Interviewer: The target is a Cyanovirin-N domain-containing protein from Aspergillus: MKIVFPALLSLPIGALAGSAQWCHIVNSDVKVNCRAGPHLNSRVVRTLSPGENLYFGCYKRGDCYKDNCTWDHQINPGGKGDCYVNGYFTDNHCTMGNTTYSLCSCLSYC

The starting antibody Fv, with heavy chain (HC) and light chain (LC) each numbered sequentially, is: VH: EVQLVESGGGLVQPGGSLRLSCAASGFTLSKRSMTWVRQAPGKGLEWVSYISGGNGRTYYADSVKGRFTISRDNSKNTLYLQMNSLRAEDTAVYYCAREPSNLPEKESDVWGQGTLVTVSS VL: DIQMTQSPSSLSASVGDRVTITCQASQDVYNILNWYQQKPGKAPKLLIYDADDLHTGVPSRFSGSGSGTDFTFTISSLQPEDIATYYCQQDMKFPLTFGQGTKVEIK

Predicted structure:
Amino acid sequence: MKIVFPALLSLPIGALAGSAQWCHIVNSDVKVNCRAGPHLNSRVVRTLSPGENLYFGCYKRGDCYKDNCTWDHQINPGGKGDCYVNGYFTDNHCTMGNTTYSLCSCLSYC
Amino acid sequence: EVQLVESGGGLVQPGGSLRLSCAASGFTLSKRSMTWVRQAPGKGLEWVSYISGGNGRTYYADSVKGRFTISRDNSKNTLYLQMNSLRAEDTAVYYCAREPSNLPEKESDVWGQGTLVTVSS
Amino acid sequence: DIQMTQSPSSLSASVGDRVTITCQASQDVYNILNWYQQKPGKAPKLLIYDADDLHTGVPSRFSGSGSGTDFTFTISSLQPEDIATYYCQQDMKFPLTFGQGTKVEIK
């Protein structure tokens, strides 16, 4: 036991700032769209290569695609602006079940 | 060459079980979303089951939920459909297929030839 | 569940005719709609994905259009080898669902 939580447990773990995760692009042999917003009709900002291990800062909730309603936020190190990829196309490191990977903060990613 | 080959179909009595196999070649099955689709004689296509490539999540049509199990064996590059408690309405040709992509680069779909399952006394 | 309703259920047309098949989804499927061709005794074959994207190697006489809930599939000039049943399929939400099919025959 450790993170189940003495006096500091008055601060829920979910209130901490999210941490970035390295996640592979899956479910495609071709490039995957990374979009300006967490919506199926948002414009494509860039494409991501299948099997690539990429750094995602957080997730947002958005349109659902095959029961994946979370969109992984890529902070763009190449300068084209931030983008979102549906969680259908990322491995399980970028999932709500990973407690070190959390919702994008409005202070950081709005 | 990318190919899917189904096997394991046959005649079975109601309440019986079968395991369908779908051997893949030319691609890594575990990295791709895969599906089972069936077609009763003279009828349309019905989606049966799905397994996602990345996280291996499984999904089922309501008509088979609790009776059928989709799985894969990555060492054999093979997809399975375990069918239990079979009913007459499960009589169909069963196809395995690789899920098409929604990406800017186009990719060929891949279907097996189908394997017939007949559930009859 | 998203129901897919195709129209018509069957049609007969002459070689060279323009053929139009419609597909209506009971809920918004955006552009995430596929069209399949199935010839007698064969597995289905993808013709169009994302409503209007022609799959590689598919003849240009095939086309698709629409978004949201209303979709159209067109064969601009029917050929003898196009005798088949055509299915729309939404690929967005589980359970994945097909239309009932449209059987196309030559007069």
């Amino acid at each position: 036991m450790k993170i189940v939580f003495p006096a500091l447990l008055s601060l829920p773990i979910g209130a901490l700032a999210g941490s970035a995760q390295w996640c592979h692009i899956v479910n495609s042999d071709v490039k995957v769209n990374c979009r300006a917003g967490p919506h199926l009709n948002s414009r494509v900002v860039r494409t991501l290569s299948p099997g690539e291990n990429l750094y995602f800062g957080c997730y947002k909730r958005g349109d659902c695609y095959k029961d994946n309603c979370t969109w992984d936020h890529q902070i763009n190190p190449g300068g084209k602006g931030d983008c979102y990829v549906n969680g259908y196309f990322t491995d399980n490191h970028c999932t709500m079940g990973n407690t070190t990977y959390s919702l994008c903060s409005c202070l950081s990613y709005c | 060459e990318v190919q899917l080959v189904e096997s394991g179909g046959g005649l079975v009595q109601p309440g019986g079980s079968l395991r369908l196999s779908c051997a893949a070649s030319g691609f890594t099955l575990s990295k791709r979303s895969m599906t089972w689709v069936r077609q009763a004689p003279g009828k349309g296509l019905e989606w049966v089951s799905y397994i996602s490539g990345g996280n291996g999540r499984t999904y089922y049509a309501d008509s088979v939920k609790g009776r059928f199990t989709i799985s894969r064996d990555n060492s054999k590059n093979t997809l399975y459909l375990q069918m239990n408690s079979l009913r007459a309405e499960d009589t169909a040709v069963y196809y395995c297929a690789r899920e098409p992509s929604n990406l800017p680069e186009k990719e060929s779909d891949v279907w097996g030839q189908g394997t017939l399952v007949t559930v009859s006394s | 569940d998203i129901q897919m309703t195709q129209s018509p259920s069957s049609l007969s047309a002459s070689v060279g005719d323009r053929v139009t098949i419609t597909c209506q989804a009971s809920q918004d499927v955006y552009n995430i709609l596929n069209w399949y061709q199935q010839k007698p005794g064969k597995a289905p074959k993808l013709l169009i994905y994302d409503a209007d994207d022609l799959h590689t190697g598919v003849p240009s006489r095939f086309s698709g259009s629409g978004s949201g809930t209303d979709f159209t599939f067109t064969i601009s000039s029917l050929q003898p080898e196009d005798i088949a049943t055509y299915y729309c399929q939404q690929d967005m939400k589980f359970p994945l669902t097909f239309g009932q099919g449209t059987k196309v025959e030559i007069k």

Designer: Every structure and outcome here is a computed prediction, not a laboratory measurement.

Interviewer: The first trial is LC D91→I, in CDR-L3, where the aspartate forms a salt bridge with the target's K66. Where does predicted binding stand against the starting design, our reference?

Designer: Far behind. The variant has no reliable pose on the target. Isoleucine cannot pair with a positive charge, so K66 probably loses an important partner.

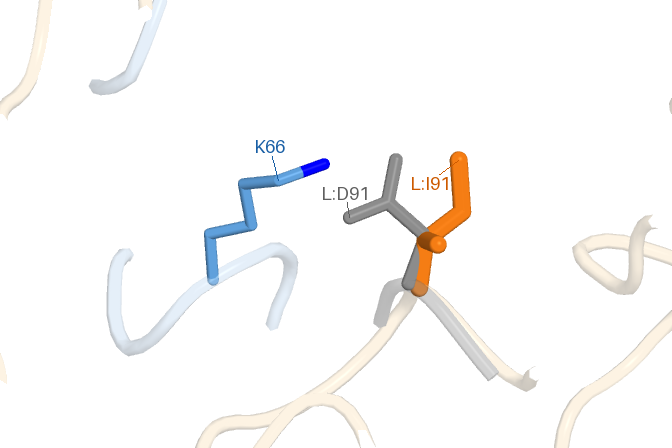
LC D91→I near target K66, with the old side chain gray, the new one orange and target residues blue. These views use one predicted model apiece and draw its polar contacts as dashes; only those that persist from model to model count as bonds in the text.

Interviewer: LC F94, in the same loop, also rests against K66. Is it true that LC F94→A would impair recognition?

Designer: True, the predicted impairment is severe, and no convincing complex forms. An aromatic ring can cover the hydrocarbon stem of a lysine, and alanine is probably too small to do so.

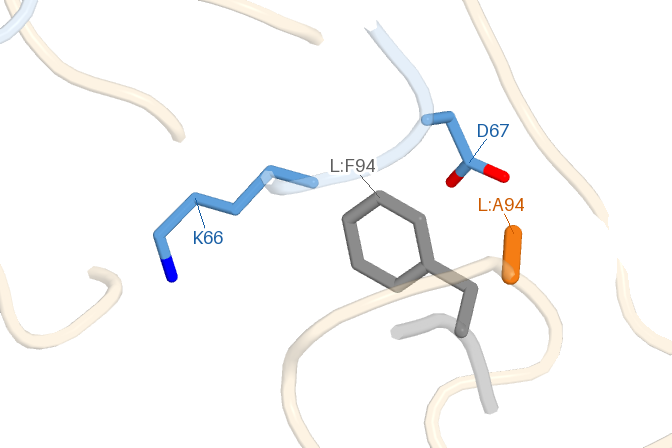
LC F94→A with target K66 and D67.

Interviewer: HC S33, in CDR-H1, hydrogen-bonds to the target's N27 and Y88. Is HC S33→D expected to increase affinity?

Designer: No, a large decrease is expected, and the antibody's placement becomes uncertain. Aspartate adds bulk and charge and cannot donate a hydrogen bond, which may be a poor fit here.

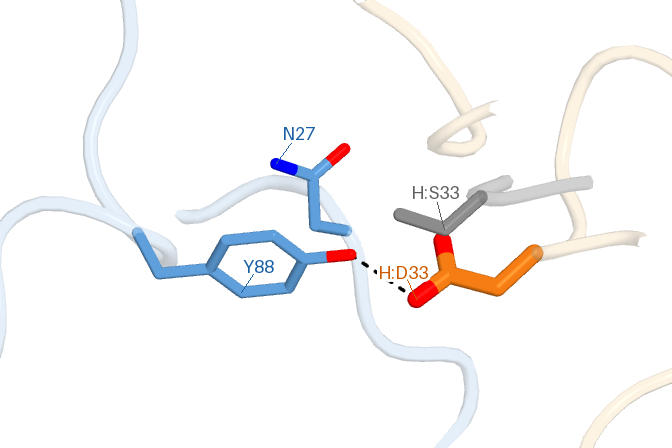
HC S33→D with target N27 and Y88.

Interviewer: LC L96, in CDR-L3, only grazes the target's K66. What is the expected outcome of LC L96→K?

Designer: Probably much weaker binding, with no dependable pose. A second positive charge beside K66 could repel it, or the position may simply need a nonpolar side chain.

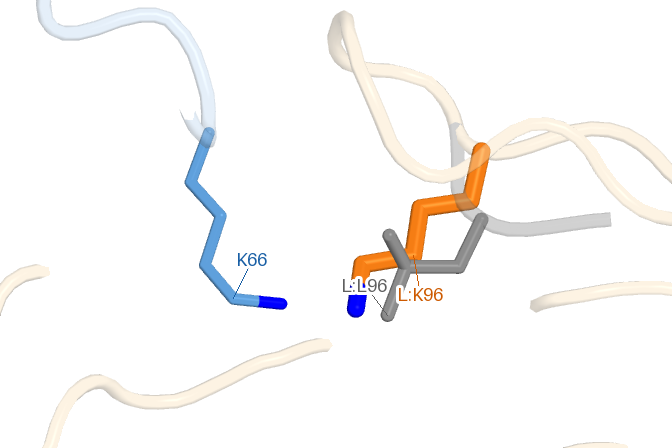
LC L96→K beside target K66.

Interviewer: HC G54, in CDR-H2, makes slight contact with the target's N27. Should HC G54→I be considered a downgrade?

Designer: Yes, a predicted downgrade, though milder than the earlier ones. The pose is again uncertain. Glycine allows tight turns, and a branched side chain may strain the loop or crowd the target.

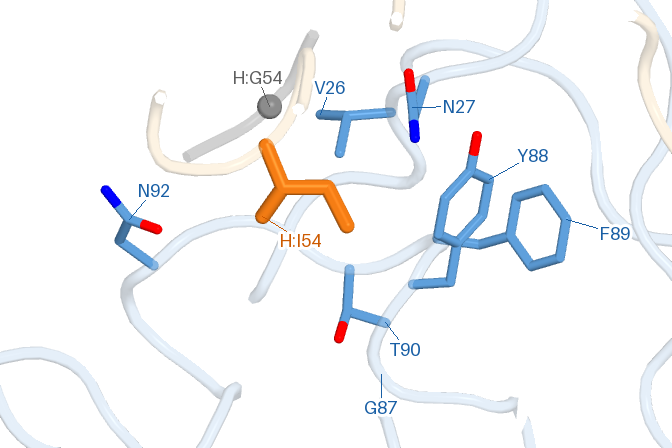
HC G54→I with the target surface around N27, Y88 and F89.

Interviewer: Back to LC L96 and its light touch on K66. Where does LC L96→E stand in predicted binding?

Designer: Far behind the reference, without a trustworthy pose. Glutamate could in principle pair with K66, yet both charges fare badly. That suggests repulsion is not the whole explanation, and that this position needs to stay nonpolar.

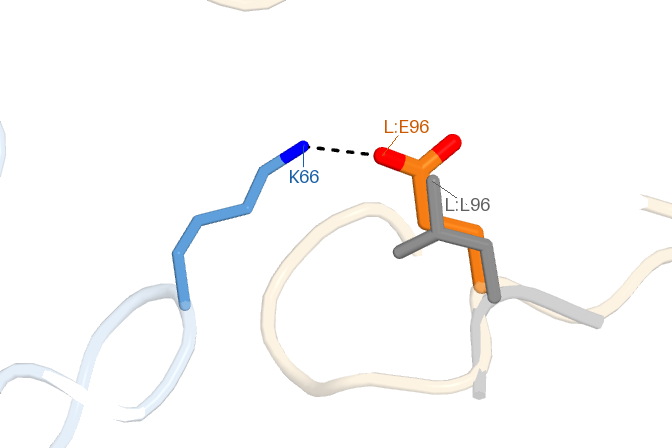
LC L96→E beside target K66.

Interviewer: HC P104, in CDR-H3, has no consistent contact with the target. Would HC P104→V impair recognition?

Designer: No, recognition is predicted to improve, and this variant becomes the reference. The valine nestles against the target's V30, V32 and F89. Elsewhere, HC R57 gains a salt bridge and HC Y59 a hydrogen bond to target D67, while HC S101 bonds to the backbone of target N27. Valine probably suits this nonpolar patch, and removing proline may also free the loop to settle onto it.

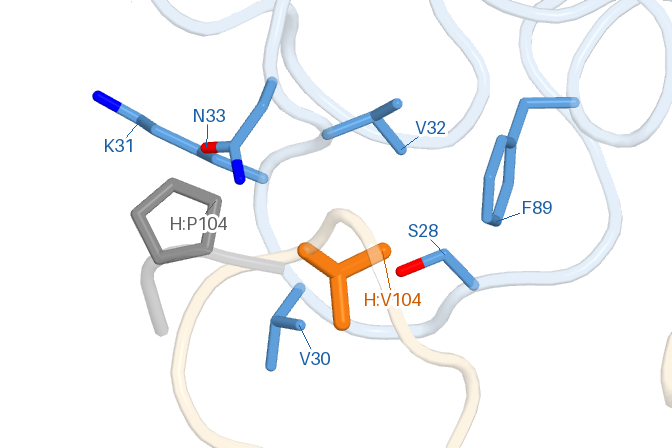
HC P104→V with target V30, V32 and F89, the old binder overlaid on the new pose.

Interviewer: In this reference, neighboring HC L103 makes backbone hydrogen bonds with target N33 and packs against L40, Y65 and F89. Is HC L103→F expected to raise affinity?

Designer: No, a steep drop is expected, and no credible pose emerges. Phenylalanine is hydrophobic too, but its rigid ring may not fit the space that leucine occupies.

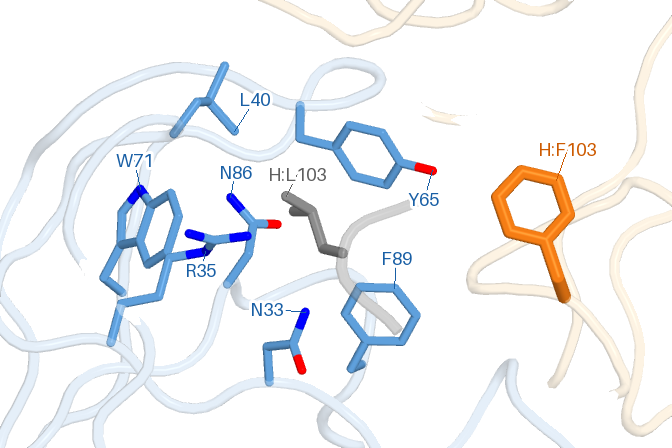
HC L103→F overlaid on the earlier pose, with target N33, L40, Y65 and F89.

Interviewer: HC E107, further along CDR-H3, just brushes the target's V30. What is the expected outcome of HC E107→R?

Designer: Probably unchanged binding, so the reference stays. The arginine finds no lasting contact. HC V104 gains a backbone hydrogen bond to target N33, while HC R57 and Y59 lose their links to D67. Tolerating a charge reversal suggests that this position contributes little.

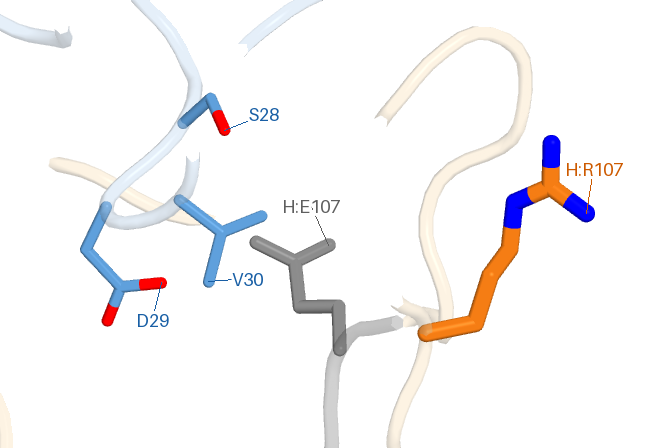
HC E107→R with target S28, D29 and V30.

Interviewer: HC S101, also in CDR-H3, hydrogen-bonds to the backbone of target N27 and lies against F89. Is HC S101→D a downgrade?

Designer: No, it is a large predicted upgrade and becomes the reference, keeping V104. The aspartate itself only skims the target's Y65 and F89, but the contacts around it shift. HC S33 loses its hydrogen bonds to N27 and Y88, and HC Y50 loses its bond to Y88. The HC G53 backbone and HC N55 now bond to Y88, and HC K31 packs against target D29. The aspartate's own contacts don't explain the gain; it may favor a better-fitting loop shape.

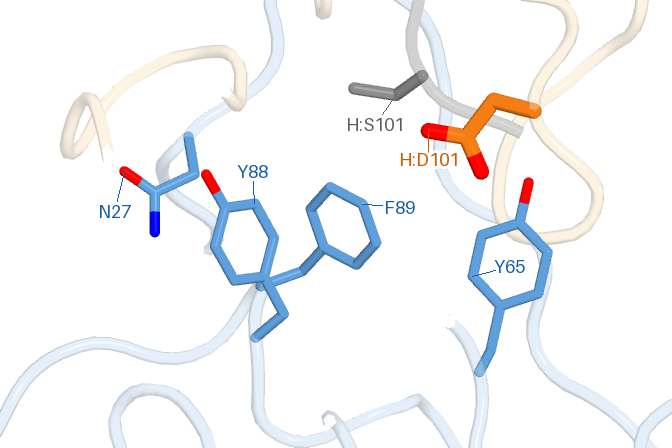
HC S101→D with target N27, Y65, Y88 and F89.

Interviewer: Take that CDR-H1 lysine, now resting on the target's D29. Where does HC K31→R stand in predicted binding?

Designer: Far behind the reference. Arginine keeps the charge but only grazes the target's N27, S28, D29 and P50. Target Y88 trades HC G53 and N55 for its earlier partners, HC S33 and Y50. The broader side chain may nudge the antibody back toward its previous arrangement.

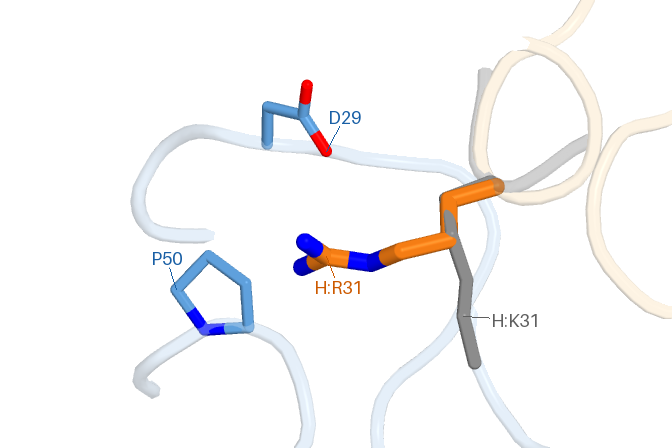
HC K31→R with target D29 and P50, the old binder overlaid on the new pose.

Interviewer: HC L103 now packs against the target's Y65, W71, N86 and F89, and still pairs backbones with N33. Is it true that HC L103→I would impair recognition?

Designer: True, a heavy loss is predicted, with no reliable pose. Isoleucine matches leucine in size but branches closer to the backbone. Together with the phenylalanine result, this suggests that the pocket selects for shape as well as hydrophobicity.

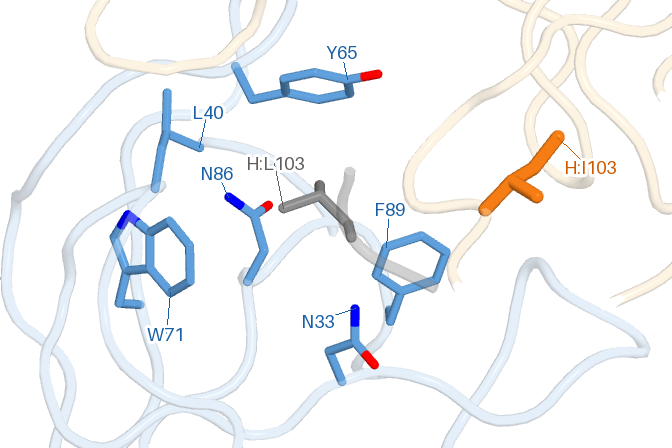
HC L103→I overlaid on the earlier pose, with target N33, Y65, W71, N86 and F89.

Interviewer: LC N31, in CDR-L1, lightly touches the target's L40 and N41. Is LC N31→Y expected to increase affinity?

Designer: No, a large decrease is expected. The tyrosine does hydrogen-bond to target R35 and the L40 backbone, and it packs against L40. But HC K31 loses its packing on D29, and Y88 again switches from HC G53 and N55 to HC S33 and Y50. The local gains may come at the cost of the fit across the whole interface.

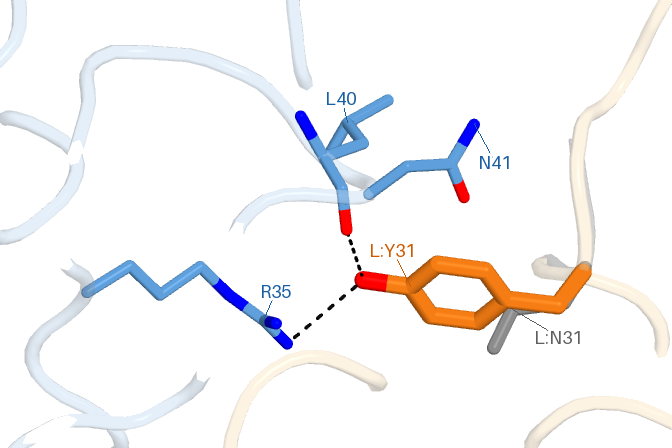
LC N31→Y with target R35, L40 and N41, the old binder overlaid on the new pose.

Interviewer: HC G53, in CDR-H2, hydrogen-bonds to target Y88 through its backbone. What is the expected outcome of HC G53→A?

Designer: Probably much the same binding, so the reference keeps glycine. The hydrogen bond survives, and LC I32 gains packing against target Y65. A backbone contact needs no particular side chain, and there seems to be room for a methyl group.

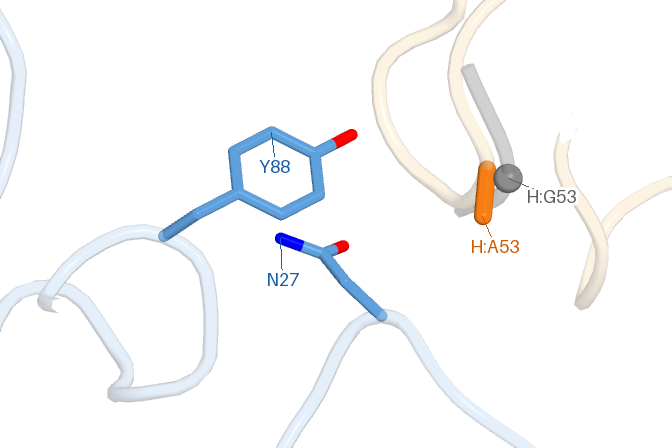
HC G53→A with target N27 and Y88.

Interviewer: HC R57, in the same loop, now hydrogen-bonds to the target's N68. Should HC R57→E count as a downgrade?

Designer: Yes, a major predicted downgrade, with no settled pose. Glutamate lacks arginine's hydrogen-bond donors and would bring negative charge near the target's D67. Either could explain the loss.

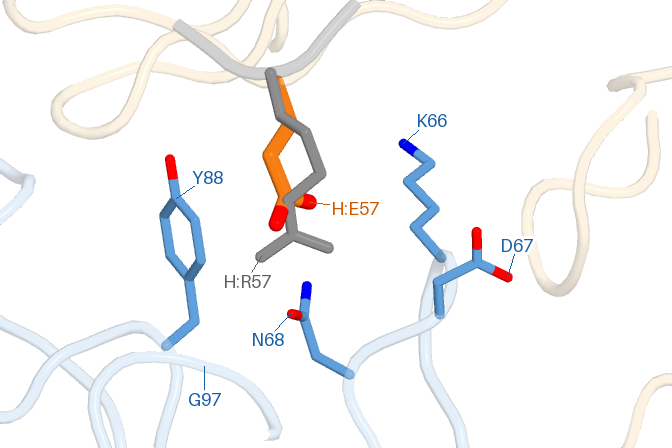
HC R57→E overlaid on the earlier pose, with target K66, D67 and N68.

Interviewer: LC D91 now hydrogen-bonds to target Y65 as well as pairing with K66. Where does LC D91→W stand in predicted binding?

Designer: Far behind the reference, and without a convincing pose. Tryptophan, like isoleucine, removes the negative charge, and it adds considerable bulk. Both results point to the salt bridge as an anchor.

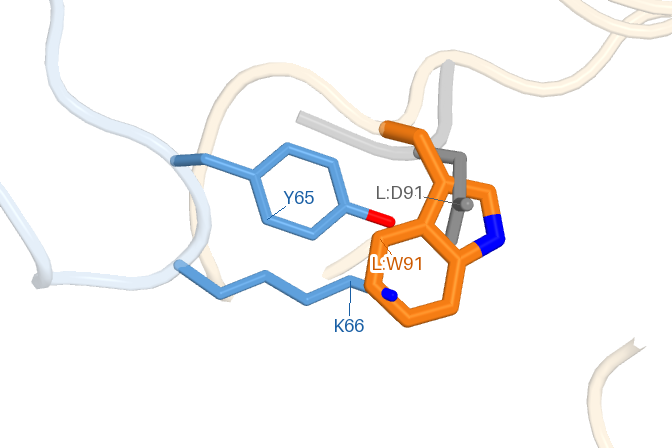
LC D91→W overlaid on the earlier pose, with target Y65 and K66.

Interviewer: Which design is best overall?

Designer: The one carrying HC P104→V and HC S101→D. It is predicted to bind far better than the start, with a confidently modelled interface. Its sequence is: VH: EVQLVESGGGLVQPGGSLRLSCAASGFTLSKRSMTWVRQAPGKGLEWVSYISGGNGRTYYADSVKGRFTISRDNSKNTLYLQMNSLRAEDTAVYYCAREPDNLVEKESDVWGQGTLVTVSS VL: DIQMTQSPSSLSASVGDRVTITCQASQDVYNILNWYQQKPGKAPKLLIYDADDLHTGVPSRFSGSGSGTDFTFTISSLQPEDIATYYCQQDMKFPLTFGQGTKVEIK

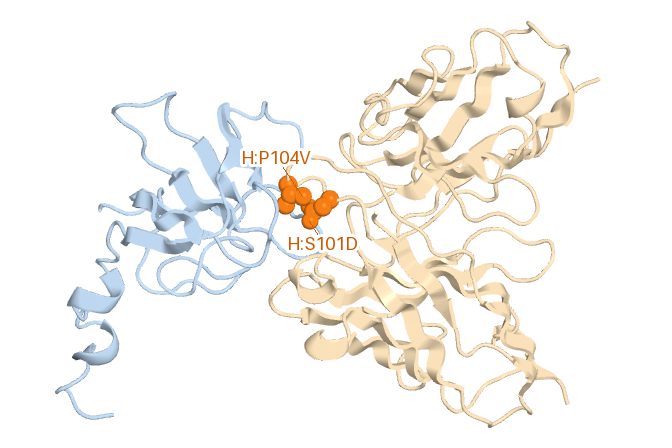
The final complex, with the target pale blue, the binder pale orange and the changed side chains as orange spheres.

Interviewer: What does this target want from a binder?

Designer: The predictions favor two main anchors. One surrounds the target's K66, with aspartate at LC 91 for the charge and nonpolar packing from LC F94, LC L96, LC M92 and HC Y50. The other is CDR-H3, where HC 102 to 105 make backbone hydrogen bonds along the target's K31, N33 and R35. That loop does best with leucine at HC 103 against target Y65, W71 and F89, valine at HC 104 against V30, V32 and F89, and aspartate at HC 101, which probably acts indirectly.

Around these anchors, the predictions favor lysine at HC 31 against target D29, arginine at HC 57 by N68, and HC G53 and N55 bonding to Y88. LC Y30 and I32 cover target L40. HC 53 tolerates alanine, and HC 107 tolerates a charge reversal.

The swaps to avoid are those that remove the charge at LC 91, shrink LC 94, put a charge at LC 96, put an acid at HC 33 or 57, or add bulk at HC 54 or LC 31. Even conservative swaps at HC 31 and 103 are predicted to cost heavily, and extra local contacts are no guarantee of a better overall fit.